# Mutations in a minibinder against UPF0237 protein DRG50_00995

Our target was the bacterial UPF0237 protein DRG50_00995.

Target sequence: MAEKVVITVLGKDRVGIVAEISGVLYQNNVNILDINQKILGEEIFAMIMLVDISLCKVSFAELKEKLEEKGQELGLKVMTQHEDIFKFMHRI

Starting binder sequence: SKEERVRPEIKFLAIAFRSLAAYLNKTDKAQEIRDLLIILRAIEGEFLKIGYENKDASKEMRRIALRFAQEIDDLIKKTLKTKGHLLLSQ

In silico complex, binder last:
């Protein structure tokens, strides 16, 4: 069964964001299902990834910590949450 | 259709807003609060563009976008009220 997680990346735009975040996912056997990105107000990078963690090598808590730590290295906020908390999206 | 593109944009912005709101609630670090408020204003700006300026948005989509913009404004005001003292240090 798929276990879907939403990863949200926000902050000052810079080189290498997608590569670095995708690298963490690859290292932990996380499959990317969908990826969308946008520049807000000309300089703020925003990215939302839907991923499948069913084959992930570490726990959800460990994956979340690894992604947040990578975000700190990049000067970005990386937020990792189960898809279920976004159920309101079905009403939009 | 062009209207069908507006709905995904609202969803994208809403996820960004809700995710960021949870983090803002957890931090007392002045610089982090400032950074997050800047991002919230940018997200609010995008919702306002949909609500007032996007000719392809339906009446319903415009109303939804403006509701989110109001929620963001409310969060910013609450944050300044409850954590604004942290931002006064030099």
């Amino acid at each position: 069964m798929a276990e879907k997680v939403v990863i949200t990346v926000l902050g000052k735009d810079r080189v290498g964001i997608v590569a670095e975040i995708s690298g963490v996912l690859y290292q932990n056997n996380v499959n990317i299902l969908d990826i969308n990105q946008k520049i807000l107000g000309e300089e703020i990078f925003a990215m939302i990834m839907l991923v499948d963690i069913s084959l992930c090598k570490v726990s959800f808590a460990e994956l979340k910590e690894k992604l947040e730590e990578k975000g700190q290295e990049l000067g970005l906020k990386v937020m990792t949450q189960h898809e279920d908390i976004f159920k309101f999206m079905h009403r939009i | 259709s062009k209207e069908e593109r507006v709905r995904p944009e609202i969803k994208f912005l809403a996820i960004a807003f809700r995710s960021l709101a949870a983090y803002l609630n957890k931090t007392d670090k002045a610089q982090e609060i400032r950074d997050l408020l800047i991002i919230l204003r940018a997200i609010e700006g995008e919702f306002l563009k949909i609500g007032y300026e996007n000719k392809d948005a339906s009446k319903e989509m415009r109303r939804i976008a403006l509701r989110f913009a109001q929620e963001i404004d409310d969060l910013i005001k609450k944050t300044l009220k409850t954590k604004g003292h942290l931002l006064l240090s030099q």

Every structure here was modeled, and every binding outcome was predicted from those models rather than measured.

## S19F

We begin in the binder's first helix, where S19F was predicted to destabilize the complex severely. The serine had hydrogen-bonded to target T8 and Q81 and rested against M79. With phenylalanine there was no reliable pose to inspect, perhaps because the ring could neither fit nor make those bonds. The starting design remained the incumbent, our best so far.

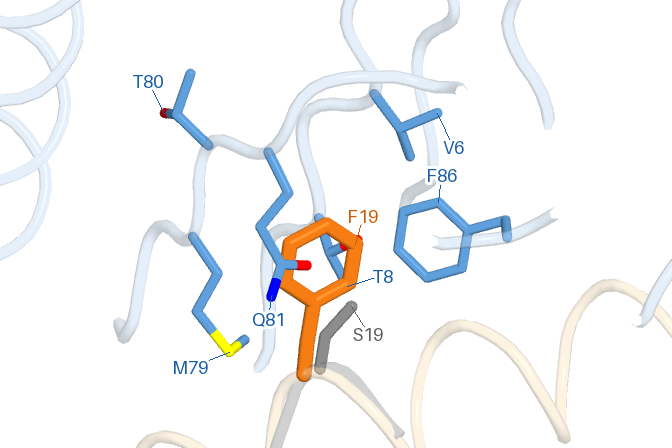
S19F laid onto the earlier pose near target T8, M79 and Q81, with the old side chain gray, the new one orange and target residues blue. Throughout, dashed lines are the polar contacts of just the one model drawn; the text follows the consensus of the predictions, so the two can differ.

## R18F and A22M

Together, R18F and A22M in helix 1 were predicted to stabilize the complex. Arginine had touched only target F88, while phenylalanine also reached F86. Alanine had grazed target Q81, while methionine lay against Q81, I85 and F86. Covering this largely hydrophobic patch plausibly outweighed losses such as the hydrogen bond from binder S19 to target Q81. The double mutant became the incumbent.

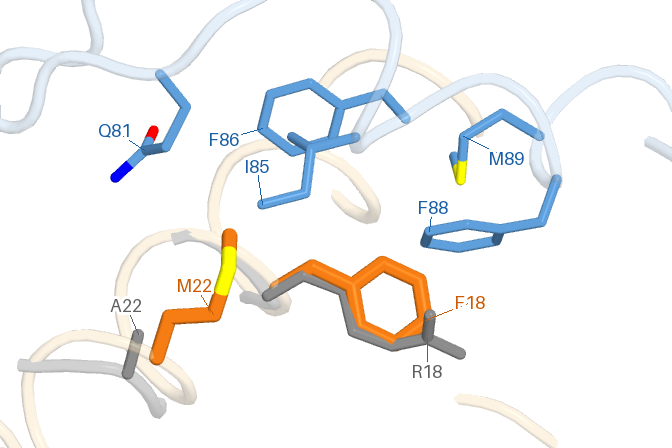
R18F and A22M beside target Q81, I85, F86 and F88.

## L20F

For L20F, also in helix 1, the prediction was strong destabilization. Leucine had contacted target L10 and M79; the ring kept L10 but traded M79 for T8 and A46. Binder E46 also lost its hold on target L40 and G41, suggesting that the extra bulk shifted the binder. The incumbent stayed.

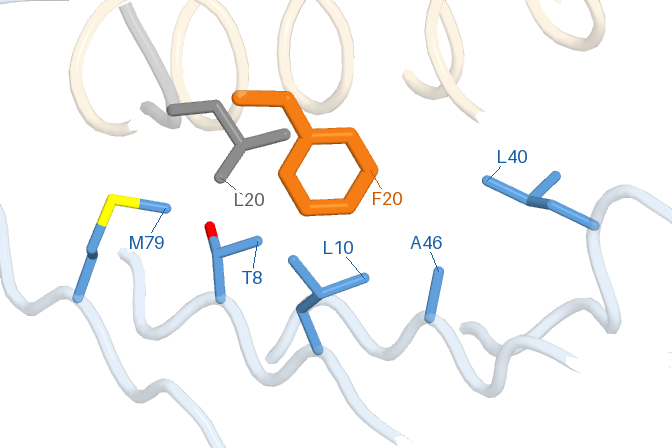
L20F among target T8, L10, A46 and M79.

## E3Q, M22L and E32S

This step combined E3Q, M22L and E32S, and the complex was predicted to become more stable. In helix 1, position 3 had no steady target contact either way, and L22 only brushed target Q81 and I85. In helix 2, S32 replaced a salt bridge to target K77 with a hydrogen bond. Binder A16 and L36 gained contacts with target L10 and K77, respectively. We cannot credit any single mutation, and all three were carried forward.

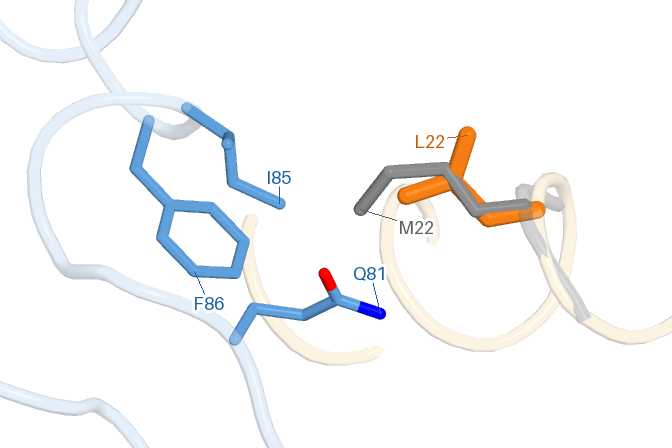
M22L beside target Q81, I85 and F86.

## F18R

Restoring arginine with F18R was predicted to destabilize the complex. Phenylalanine had covered target I85, F86 and F88, whereas arginine reached only F88. This step isolated position 18 and suggested that a ring suited this helical patch better than a flexible, charged chain. The incumbent kept F18.

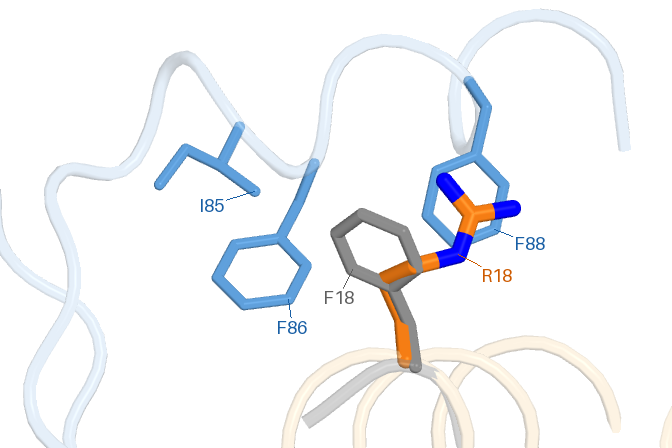
F18R against target I85, F86 and F88.

## I10M, F18H and E46S

With I10M, F18H and E46S came a large predicted destabilization. Methionine still touched target I92, but histidine held only F86 of the helical patch. In helix 2, serine gave up glutamate's salt bridge to target K38 and hydrogen bond to the G41 backbone, and scarcely reached L40. Losing that polar anchor may have mattered, though this step could not separate the causes. None was kept.

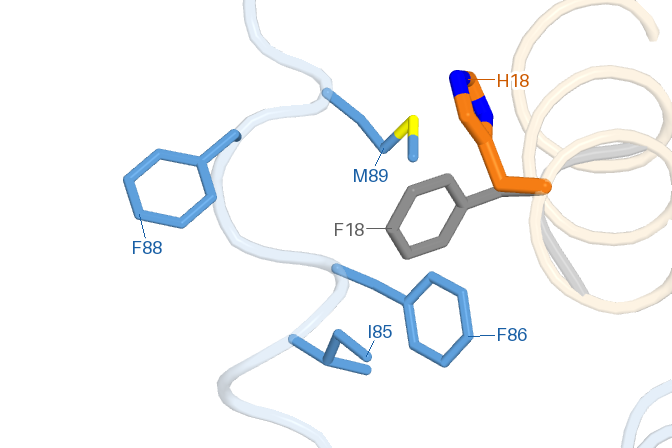
F18H near target I85, F86, F88 and M89.

## A16W

A16W, in helix 1, was predicted to destabilize the complex greatly. Alanine had touched just target L10. Tryptophan added K38, A46, M47 and I48, including a hydrogen bond to the M47 backbone. But notice the neighbor: binder F12 lost target Q37, K38 and A46. The big ring apparently competed for an occupied surface, and the incumbent stood.

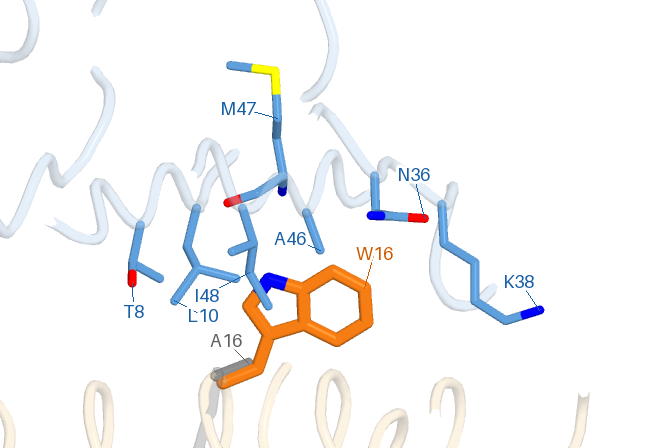
A16W among target L10, K38, A46, M47 and I48.

## I10L and I43L

Predicted stability was essentially unchanged by I10L and I43L. Position 10 still met target I92, and position 43, in helix 2, made firmer contact with target L40. Meanwhile, binder A16 and L20 lost target L10 and M79, respectively. These small shifts may have canceled out, and neither mutation was retained.

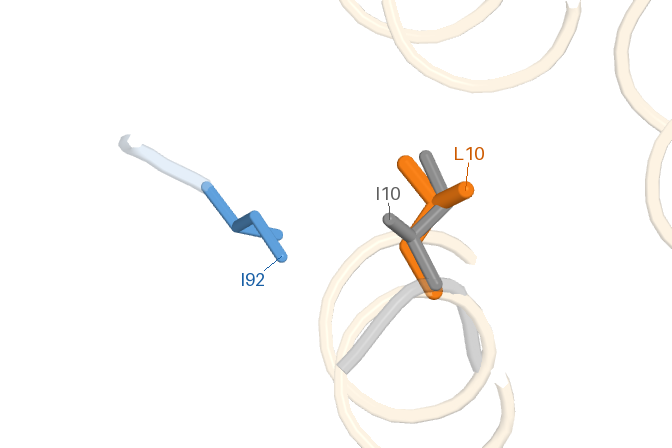
I10L next to target I92.

## L36E, I38V and I39K

In helix 2, L36E, I38V and I39K were predicted to destabilize the complex sharply. Binder L36 had leaned on target K77, I38 had skimmed target I44, and I39 had sat against target L10 and I44. The variant could not be placed with confidence, so we can only infer that charges were unwelcome in this nonpolar packing. The incumbent held.

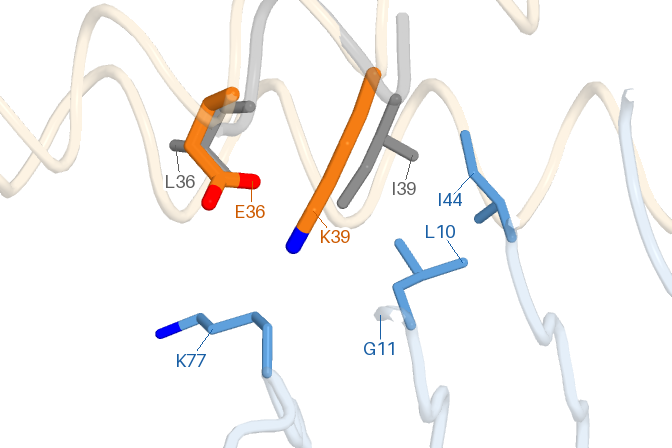
I39K and L36E with target L10, G11, I44 and K77.

## F18Y and L22R

Pairing F18Y with L22R gave a much less stable predicted complex. Tyrosine kept only target F88, and arginine settled against I85. Binder S19 regained its bond to target Q81, but helix 2 lost contacts with target K77 and its salt bridge to K38. Added polarity at the hydrophobic patch may have disturbed the fit, and both mutations were dropped.

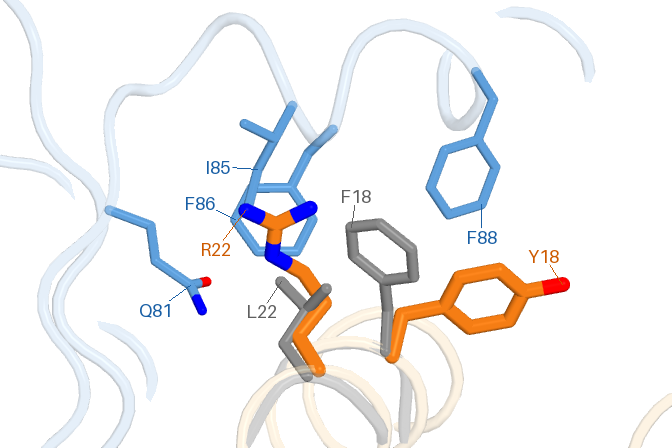
F18Y and L22R beside target Q81, I85, F86 and F88.

## K11V, I38M and E46H

K11V, I38M and E46H were predicted to destabilize the complex heavily. In helix 1, lysine had stretched along target M89 and I92, while valine hardly reached M89; binder I10 lost I92 too. Position 38 stayed peripheral. Histidine preserved glutamate's packing and backbone bond, but not the salt bridge to target K38. Lost reach, lost charge or both could have been responsible, and the incumbent remained.

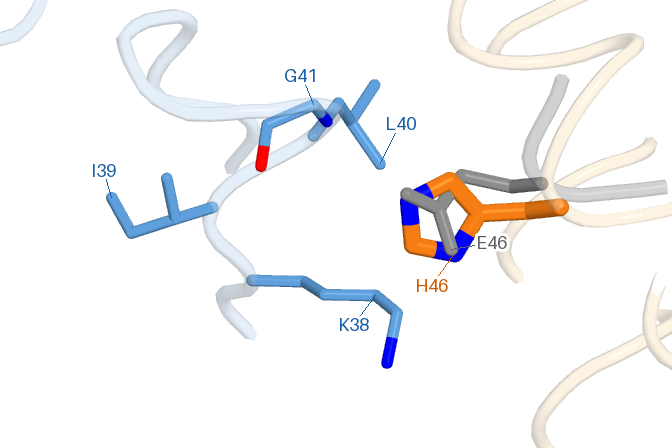
E46H near target K38, L40 and G41.

## F12M and I15V

The helix 1 pair F12M and I15V brought a steep fall in predicted stability. Methionine kept phenylalanine's partners on the target strands except M47, and valine still touched target I48, F86 and M89. The contacts explain little here, although smaller side chains may have filled the space less snugly. Neither went forward.

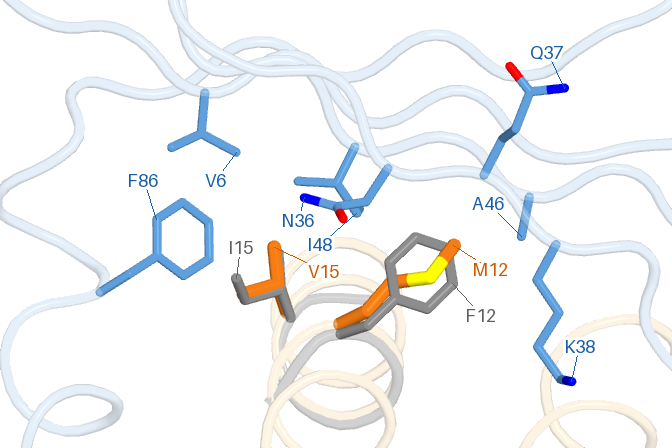
F12M and I15V among target N36, Q37, K38, A46, I48 and F86.

## K11R

K11R was predicted neither to stabilize nor to destabilize the complex appreciably. Arginine lay along target M89 and I92, as lysine had, and added a hydrogen bond to the I92 backbone. Either long, basic side chain seemed adequate, and the incumbent kept lysine.

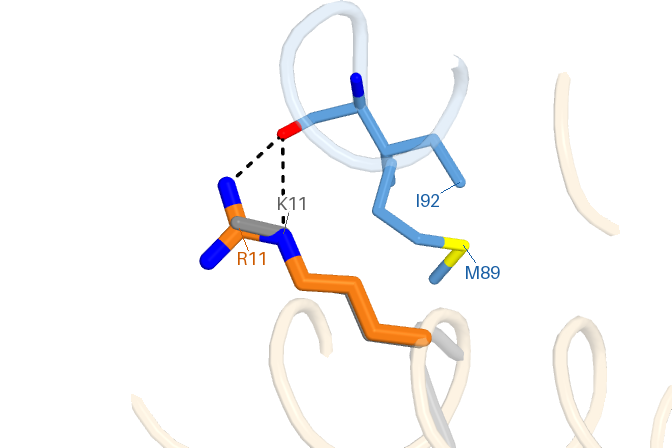
K11R alongside target M89 and I92.

## L20A

Trimming a side chain with L20A was predicted to stabilize the complex. Leucine had pressed on target L10 and M79, whereas alanine merely grazed L10. Some contacts elsewhere disappeared, but binder K26 and D35 formed salt bridges with target E68 and K77, respectively, and binder I39 reached target G11. Recall L20F: both results suggest that less bulk here let the helices settle better. This variant became the incumbent.

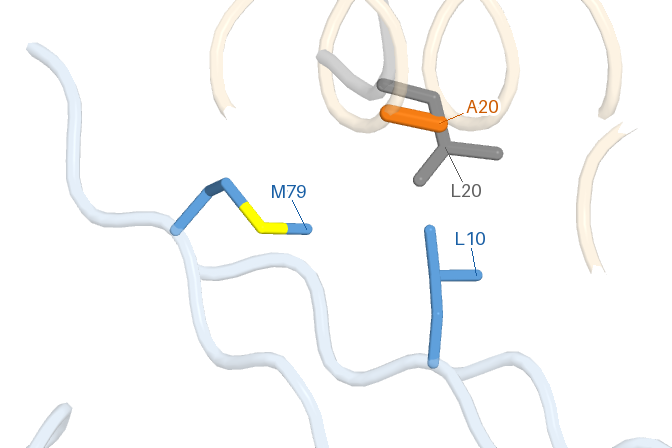
L20A facing target L10 and M79.

## F18H

On its own, F18H left predicted stability about level. Histidine lost target I85 but retained F86 and F88, so its ring apparently sufficed. That hints that the earlier triple mutant suffered from its other mutations, although the background now included A20. The incumbent retained phenylalanine.

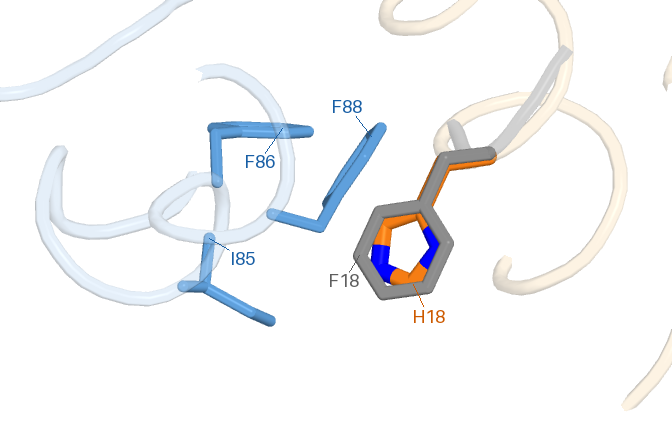
F18H against target I85, F86 and F88.

## P8R, Y23M and F68L

Taken together, P8R, Y23M and F68L made little difference to predicted stability. In helix 1, position 8 had no lasting target contact, and methionine took over tyrosine's packing against target K77 and M79. In helix 3, leucine lost target I92. Binder R7 and K26 lost polar interactions, while helix 2 gained contacts with target K77, perhaps in compensation. The incumbent was unchanged.

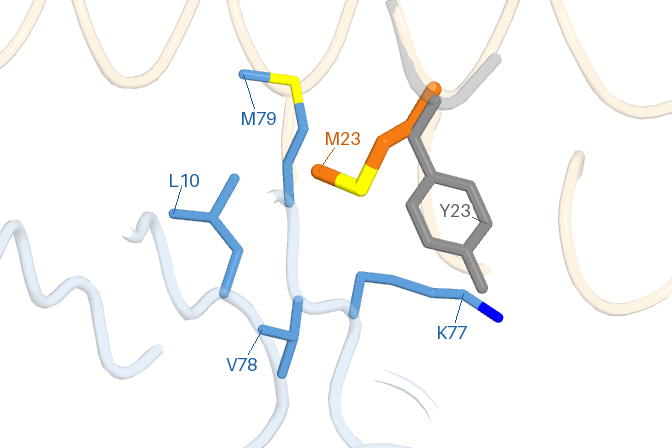
Y23M near target L10, K77, V78 and M79.

## What the predictions favor

The best design overall carried E3Q, R18F, L20A, A22L and E32S, and was predicted to form a far more stable complex than the start.

Final binder sequence: SKQERVRPEIKFLAIAFFSAALYLNKTDKAQSIRDLLIILRAIEGEFLKIGYENKDASKEMRRIALRFAQEIDDLIKKTLKTKGHLLLSQ

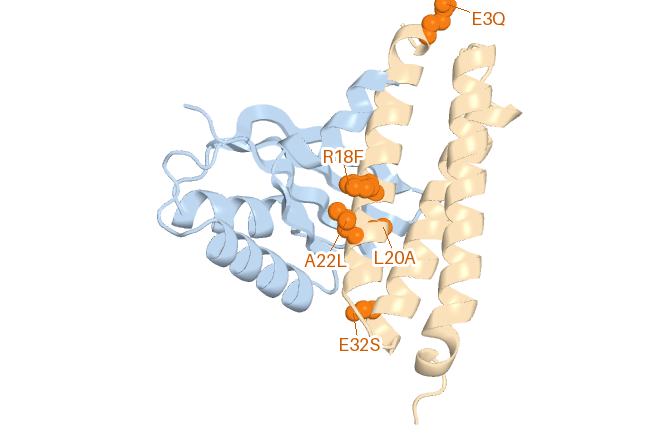
The whole final complex, with the target pale blue, the binder pale orange and side chains that differ from the start as orange spheres.

So what does this target want? Along binder helix 1, the predictions favor substantial hydrophobic residues, with F12 on the target strands and I15 against target I48, F86 and M89, although these two were only varied together. They favor phenylalanine at binder position 18, facing target F86 and F88, with histidine tolerated in the final background. Nearby they favor small residues: alanine at 16 and 20, and serine at 19 to bond with target T8. Lysine or arginine suits position 11.

For binder helix 2, the evidence came from combined mutations. It favors nonpolar L36 and I39, facing target K77 and L10, and an acidic E46 near target K38 and G41, though that salt bridge was absent from the final model.

The predictions argue against bulky rings at binder positions 16, 19 and 20, arginine at 18, shrinking 12 and 15 together, and probably charges at 36 and 39. Above all, they favor side chains that leave their neighbors room to reach the target.